# Fitting an antibody to the helical face of POP5

How does an antibody hold a surface where greasy and charged side chains lie side by side? That was the problem posed by the ribonuclease P/MRP protein subunit POP5 from Taphrinales. Its mostly helical site mixed leucines and aromatic rings with acids and bases, and burying a polar group without a partner is costly. Every structure and binding effect here came from computation, not experiment.

The target sequence: MVRLKNRYILFEVLHPSTEVLSISQRQLVDMLRDEVALNFGKHGSGLLASSLHLKYYSSMTGRGILQADRAHYRLAWAALTYLKLPGQHRVSNEAIGPVIKVLGISGTIRKAEERLISVDQHQLFIQG

The starting antibody Fv: VH: QVQLVQSGAEVKKPGSSVKVSCKASGYTFSLFNVHWVRQAPGQGLEWMGVIFPMLGVSDYNQRFKGRVTITADESTSTAYMELSSLRSEDTAVYYCARLELSRGALDYWGQGTLVTVSS VL: DIVMTQTPLSLSVTPGQPASISCRSSRSLQRKYSNAVLHWYLQKPGQSPQLLIYKVSFRYIGVPDRFSGSGSGTDFTLKISRVEAEDVGVYYCSQNYENTLTFGQGTKLEIK

The predicted pose of the binder on its target:
């Protein structure tokens, strides 16, 4: 068995409007690396330099899979949690605009993909 | 009620070392960084370094290279700063402070520890 | 190292009058997707510093609305619209670059 040393973080970018997200995959990766640097300095950036990859991202659904190594994936998770996206603004002291929600964490890319498919199917069923 | 409570004042001779403790309570210690900042009498604030408890590593102001060691004990939620080869210029109040990650700011500070270096 | 320079270093203000403190960085603190990580602290006499303003313009909890922050790039300003006796102390600007911090020299505010 090939030992898998990664974690896969399934996430969704939620927007309160019906507008298609304008955030590119490259922008999202850049913003995530910047957030890691802010929170964890050059040490955190170095620990994730070769292991942080956006394996999947759809601008249509806003859903993605972020890869990080097993030892340090919590840094990537924290970055996703604290990241402020462009277009976010305040209405009555509430932040409005796109936000990121972590949907789950898996040990393999296959399980993350299966969960993504399940979330998409559930959402289509609910919406009708 | 977040609190950072530091060890008491110390009087030290030149060439010796001092180790100041900073006991944290009211929050999850590993989720926040702890910085050390000093203030010589009548002077401004000077950053000394940081510990990242989640990572188990520290980083330092180059001005103090080789003289400062910052550590933490997660089981007691306590950070430590040790300054060696003390000089009279090291007479200062030493603060620990918590860095809140999202803001990147020092939102809670300890009460300060006066370290006096005299012959 | 990013050097933070405050002006003035000392300020004497009649109660009820406005005050303004400038902070300049040796390099741009501009960030692509968010405010500069530029903060203001107040150290009242005999006390530890306390956070007033974070990320240029956001007031920390419990800070009165007479305090405001602004600026971008290399130039930042803290304003007090109406100075009160409790505002006495030393004001410091600070920047945070990847958890490496530097502080301005401080501005001592006194009441006339």
């Amino acid at each position: 068995m090939v030992r898998l040393k990664n974690r896969y973080i399934l996430f969704e970018v939620l927007h309160p409007s019906t507008e298609v997200l304008s955030i590119s995959q490259r922008q999202l990766v850049d913003m995530l690396r910047d957030e890691v640097a802010l929170n964890f300095g050059k040490h955190g950036s170095g620990l994730l330099a070769s292991s942080l990859h956006l394996k999947y991202y759809s601008s249509m659904t806003g859903r993605g899979i972020l890869q990080a190594d097993r030892a340090h994936y919590r840094l990537a998770w924290a970055a996703l949690t604290y990241l402020k996206l462009p277009g976010q603004h305040r209405v009555s002291n509430e932040a409005i605009g796109p936000v990121i929600k972590v949907l789950g964490i898996s040990g393999t890319i296959r399980k993350a993909e299966e969960r993504l498919i399940s979330v998409d199917q559930h959402q289509l069923f609910i919406q009708g | 009620q977040v609190q950072l409570v530091q060890s008491g004042a110390e009087v030290k001779k030149p060439g010796s070392s001092v180790k100041v403790s900073c006991k944290a309570s009211g929050y999850t210690f590993s989720l926040f960084n702890v910085h050390w900042v000093r203030q010589a009498p009548g002077q401004g604030l000077e950053w000394m370094g940081v510990i990242f408890p989640m990572l188990g590593v520290s980083d330092y102001n180059q001005r103090f290279k080789g003289r400062v060691t910052i550590t933490a004990d997660e089981s007691t939620s306590t950070a430590y700063m040790e300054l060696s080869s003390l000089r009279s210029e090291d007479t200062a109040v030493y603060y620990c402070a918590r860095l809140e990650l999202s803001r990147g700011a020092l939102d809670y500070w300890g009460q300060g520890t006066l370290v006096t270096v005299s012959s | 190292d990013i050097v933070m320079t405050q002006t003035p270093l000392s300020l004497s203000v009649t109660p009820g009058q406005p005050a303004s403190i400038s902070c300049r960085s040796s390099r741009s603190l501009q960030r692509k997707y968010s405010n500069a990580v530029l903060h203001w602290y107040l150290q009242k006499p005999g006390q530890s510093p306390q956070l007033l303003i974070y990320k240029v313009s956001f007031r920390y909890i419990g800070v009165p609305d007479r305090f405001s922050g602004s600026g971008s790039g290399t130039d930042f300003t803290l304003k007090i619209s109406r100075v009160e006796a409790e505002d006495v102390g030393v004001y410091y600007c600070s920047q945070n670059y990847e958890n490496t911090l530097t502080f301005g020299q401080g501005t001592k505010l006194e009441i006339k």

Numbering runs sequentially along each chain. Binder residues are marked VH or VL, and unmarked residues belong to the target. Each design was compared with the reference, the best design up to that point.

## 1. VL N99→S

In this model, VL N99→S appeared to leave the binder better at binding the target, and it became the reference. Both side chains hydrogen-bonded from CDR-L3 to the backbone of L38. Perhaps the shorter serine made that bond more comfortably, but the contacts did not explain the gain.

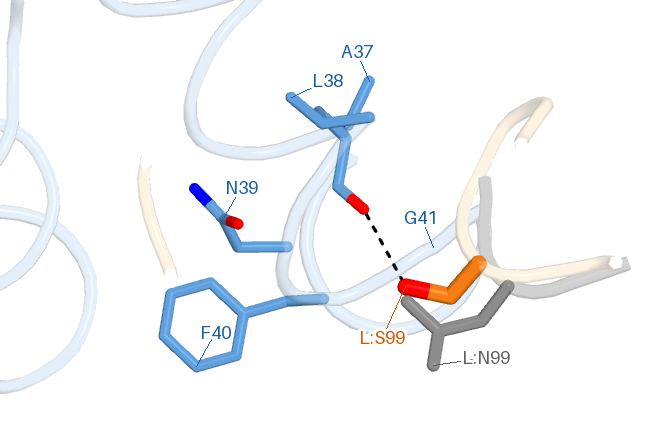
VL N99→S beside target residues A37 to G41, with the old side chain gray, the new one orange and the target blue. Here and below, any dashes link polar atoms that lie close in one sampled model; the description keeps to bonds found in a majority of the models.

## 2. VL I61→L

The VL I61→L form was predicted to grip the target about as tightly, so the reference stood. Either isomer only grazed N93 from CDR-L2, which probably left little for a change in branching to affect.

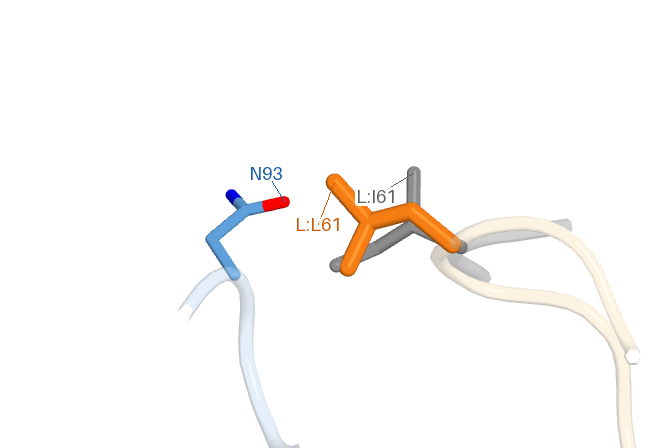
VL I61→L near target N93.

## 3. VH V57→A/L101→F

Consider VH V57→A/L101→F, which improved predicted binding and was carried forward. In CDR-H2, alanine still rested against H43, and the neighboring VH S58 backbone gained a hydrogen bond to that histidine. In CDR-H3, phenylalanine added F40 to the leucine's contacts with N39 and Y82. A closer approach or aromatic packing might have helped, but neither substitution was tested alone.

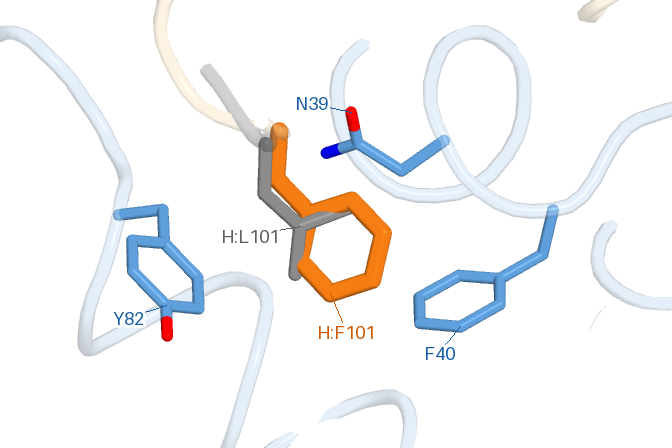
VH L101→F with target N39, F40 and Y82.

## 4. VL N96→Y

The thing to know about VL N96→Y is that it weakened the modelled interaction, and it was dropped. Tyrosine kept this CDR-L3 position's packing against L38 and added a hydrogen bond to its backbone. However, VL S99 lost its own bonds there, suggesting that the large ring unsettled a useful neighbor.

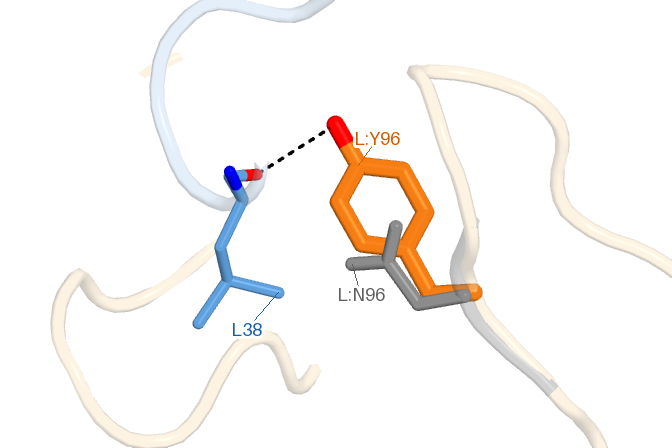
VL N96→Y beside target L38.

## 5. VH R103→L

Next came the binder carrying VH R103→L, which roughly matched the reference in predicted binding and was not kept. The CDR-H3 arginine had sat near the like-charged R90, which leucine merely brushed. VH S102 gained a hydrogen bond to R90, and VL S99 to the N39 backbone. Why these apparent advantages brought no benefit was unclear.

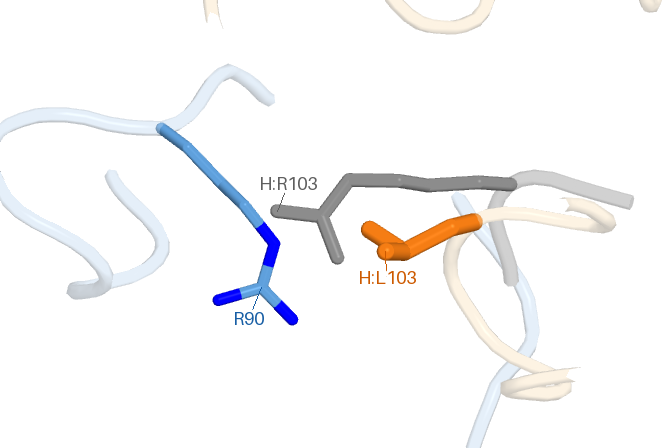
VH R103→L near target R90.

## 6. VL R59→K

In the model, VL R59→K left the binder no better or worse at binding, and arginine stayed. Neither basic side chain made lasting contact from CDR-L2, so the exchange probably mattered little, although VH S102 picked up a hydrogen bond to the Y82 backbone.

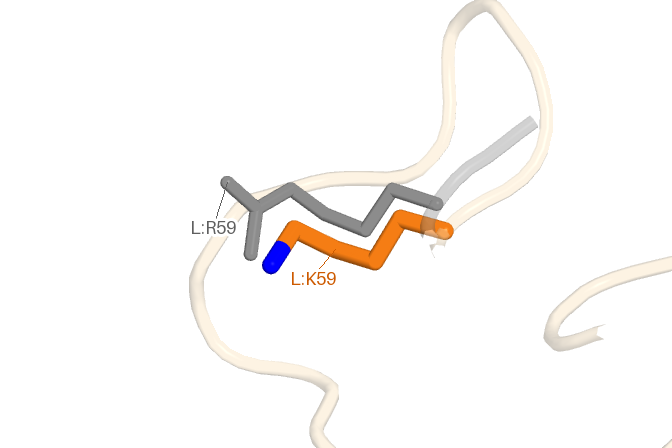
VL R59→K, with no target residue close enough to be drawn.

## 7. VH F101→W

The VH F101→W form had much the same computed grip, and the reference was unchanged. The larger ring kept N39, F40 and Y82 and also reached E35, A78 and A79, while VH S58 lost its bond to H43. Covering more surface had brought no net gain.

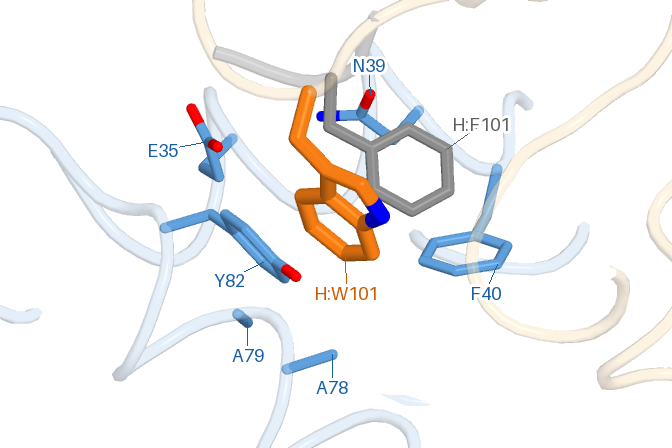
VH F101→W among target E35, N39, F40, A78, A79 and Y82.

## 8. VH D59→L

Consider VH D59→L, which made predicted binding far worse and was discarded. The CDR-H2 aspartate had only skimmed H43, leucine made no persistent contact, and the VH S58 bond to H43 disappeared. Design 7 had lost that bond without harm, so the contacts fell short of explaining this drop. Possibly the acid supported the loop's shape or complemented nearby K42.

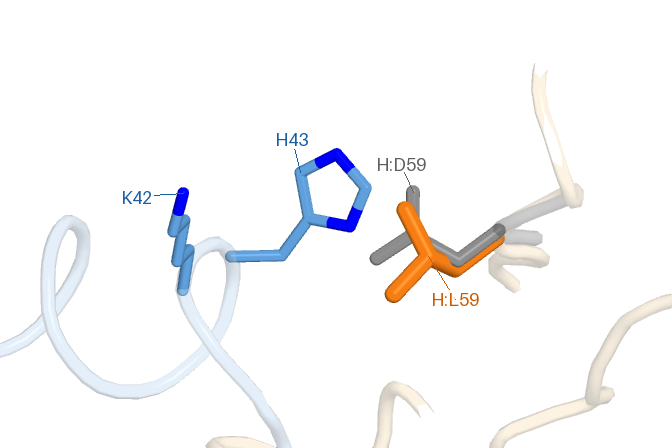
VH D59→L near target K42 and H43.

## 9. VL Y33→D

The thing about VL Y33→D was that it weakened the predicted interaction, so tyrosine remained. From CDR-L1, tyrosine had lain against Q27, D30 and M31 and hydrogen-bonded to D30. Aspartate held on to none of these. It was probably too short, and its charge ill suited to the acidic D30 and D34.

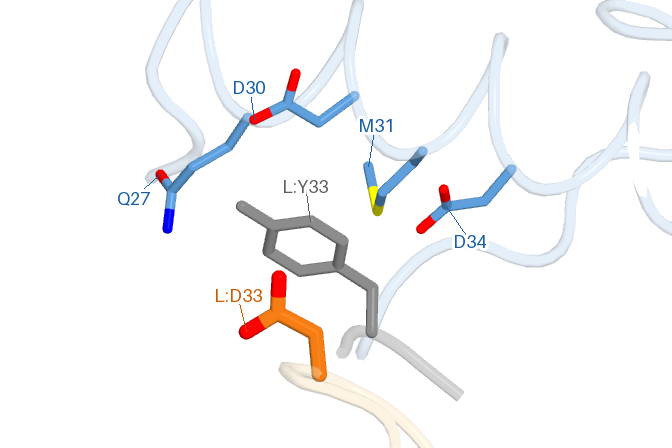
VL Y33→D with target Q27, D30, M31 and D34.

## 10. VH G104→H

The binder carrying VH G104→H outperformed the reference in computed binding and replaced it. Where glycine had hardly reached L38 from CDR-H3, histidine packed against it and hydrogen-bonded to E35 and N39. A polar ring plausibly suited this mixed patch.

The light chain adjusted too. VL R31 formed a salt bridge with D34, and VL N96 eased away from L38. VL S99 lost its backbone-to-backbone bond with L38 but gained a bond to the G41 backbone.

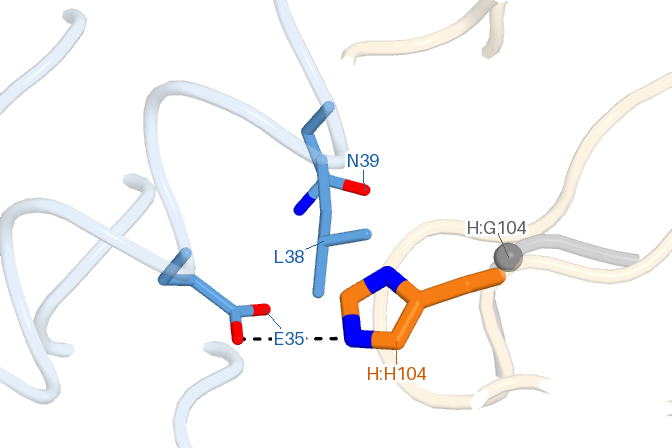
VH G104→H with target E35, L38 and N39.

## 11. VH S102→G

In this model, VH S102→G appeared to bind neither better nor worse, and serine was retained. Its packing against Y82 gave way to glancing contacts with Y82 and K84. VH F101 reached A78, while VL S99 lost its G41 bond. These changes may have cancelled out.

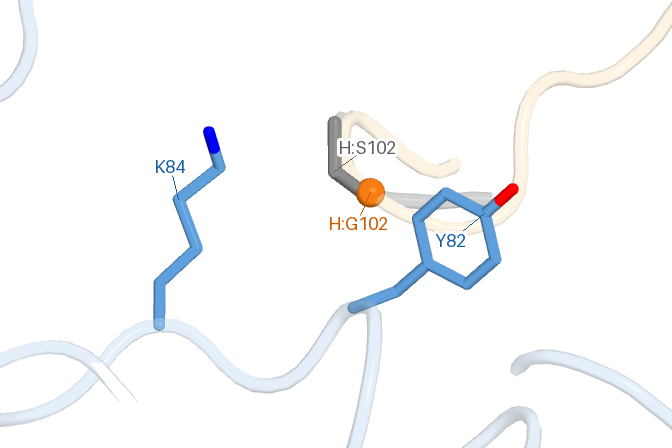
VH S102→G near target Y82 and K84.

## 12. VL E98→W

The VL E98→W form was expected to hold the target about as tightly, and it was set aside. Glutamate had lightly touched A37, L38, G41 and K42 from CDR-L3, whereas tryptophan packed against A37, G41, K42 and S45. Losing the negative charge near K42, along with the VL S99 bond to G41, may have offset the extra packing.

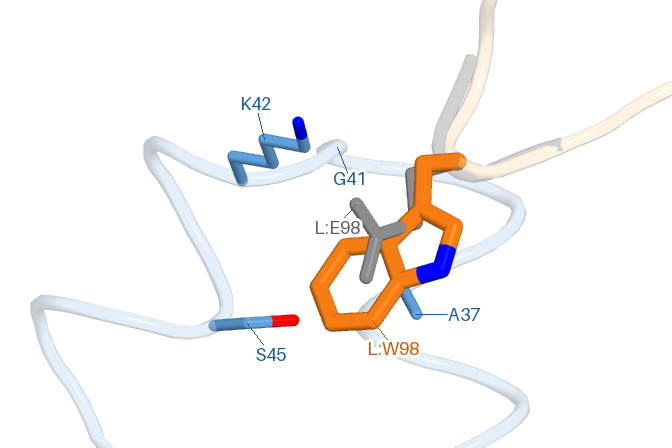
VL E98→W with target A37, G41, K42 and S45.

## 13. VL N96→L

Then there was VL N96→L, which left predicted binding essentially alone and was not adopted. Leucine firmed up the asparagine's now faint contact with L38. Unlike tyrosine in the earlier reference, it cost VL S99 no bonds, perhaps because it was smaller.

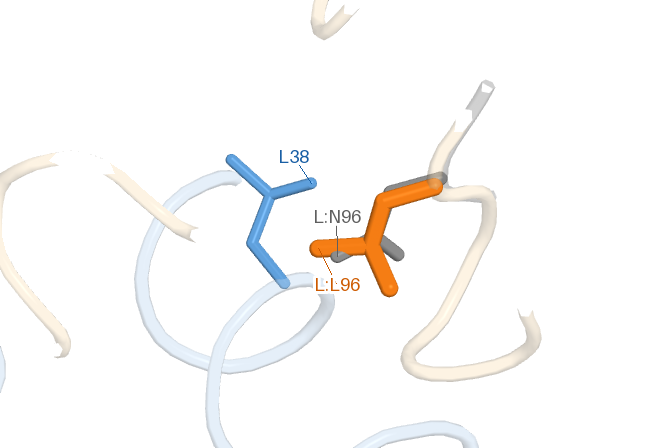
VL N96→L beside target L38.

## 14. VH F101→P

What mattered about VH F101→P was that it strengthened the modelled interaction, making it the reference. Proline kept the backbone hydrogen bond to N39 and the packing against Y82, but gave up packing against N39 and F40. The VH L31 backbone bonded to Y82, and VH M54 reached A78. VH S102 traded its Y82 packing for a bond to that residue's backbone, and VH L55 left H43.

Since tryptophan had added nothing, bulk was probably not the key here. Proline, which restricts the backbone, may have held CDR-H3 in a favorable shape.

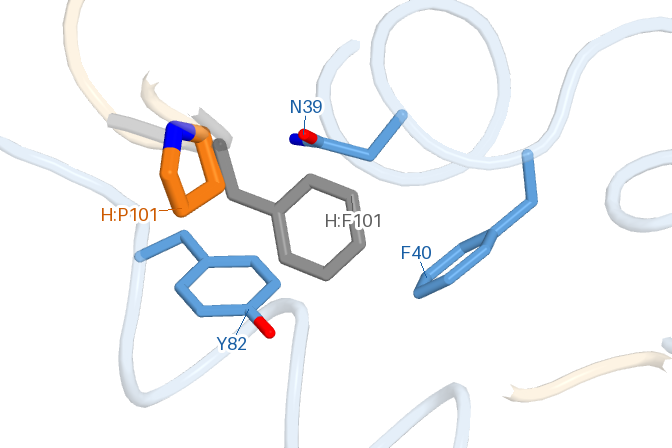
VH F101→P with target N39, F40 and Y82.

## What the predictions favored

Design 14 was the best overall. It carried VH V57→A/L101→P/G104→H and VL N99→S, and was predicted to bind far better than the start, with a confidently modelled interface.

The final sequence: VH: QVQLVQSGAEVKKPGSSVKVSCKASGYTFSLFNVHWVRQAPGQGLEWMGVIFPMLGASDYNQRFKGRVTITADESTSTAYMELSSLRSEDTAVYYCARLEPSRHALDYWGQGTLVTVSS VL: DIVMTQTPLSLSVTPGQPASISCRSSRSLQRKYSNAVLHWYLQKPGQSPQLLIYKVSFRYIGVPDRFSGSGSGTDFTLKISRVEAEDVGVYYCSQNYESTLTFGQGTKLEIK

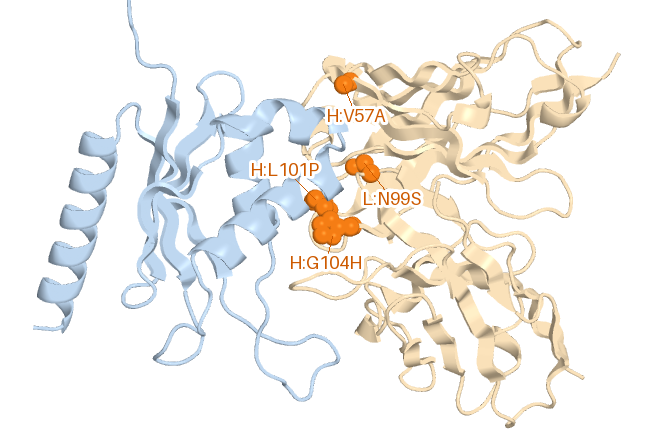
The final complex, with the target pale blue, the binder pale orange and the side chains that differ from the start as orange spheres.

The predictions favored polar partners for the target backbone from A37 to G41, supplied by a small serine at VL 99 and by VH N33. They favored proline at VH 101 against Y82, histidine at VH 104 beside E35 and L38, and tyrosine at VL 33 over Q27, D30 and M31.

The final model also placed hydrophobic VH F52, M54 and L55 around F40 and L75, and a small VH A57 against H43. VL R31 paired with D34, and VH R103 with E94. None of these contacts was tested in isolation.

The substitutions to avoid were aspartate at VL 33, tyrosine at VL 96 and, above all, leucine in place of VH D59. Extra hydrophobic bulk at VH 101 or VL 98 brought no predicted reward by itself.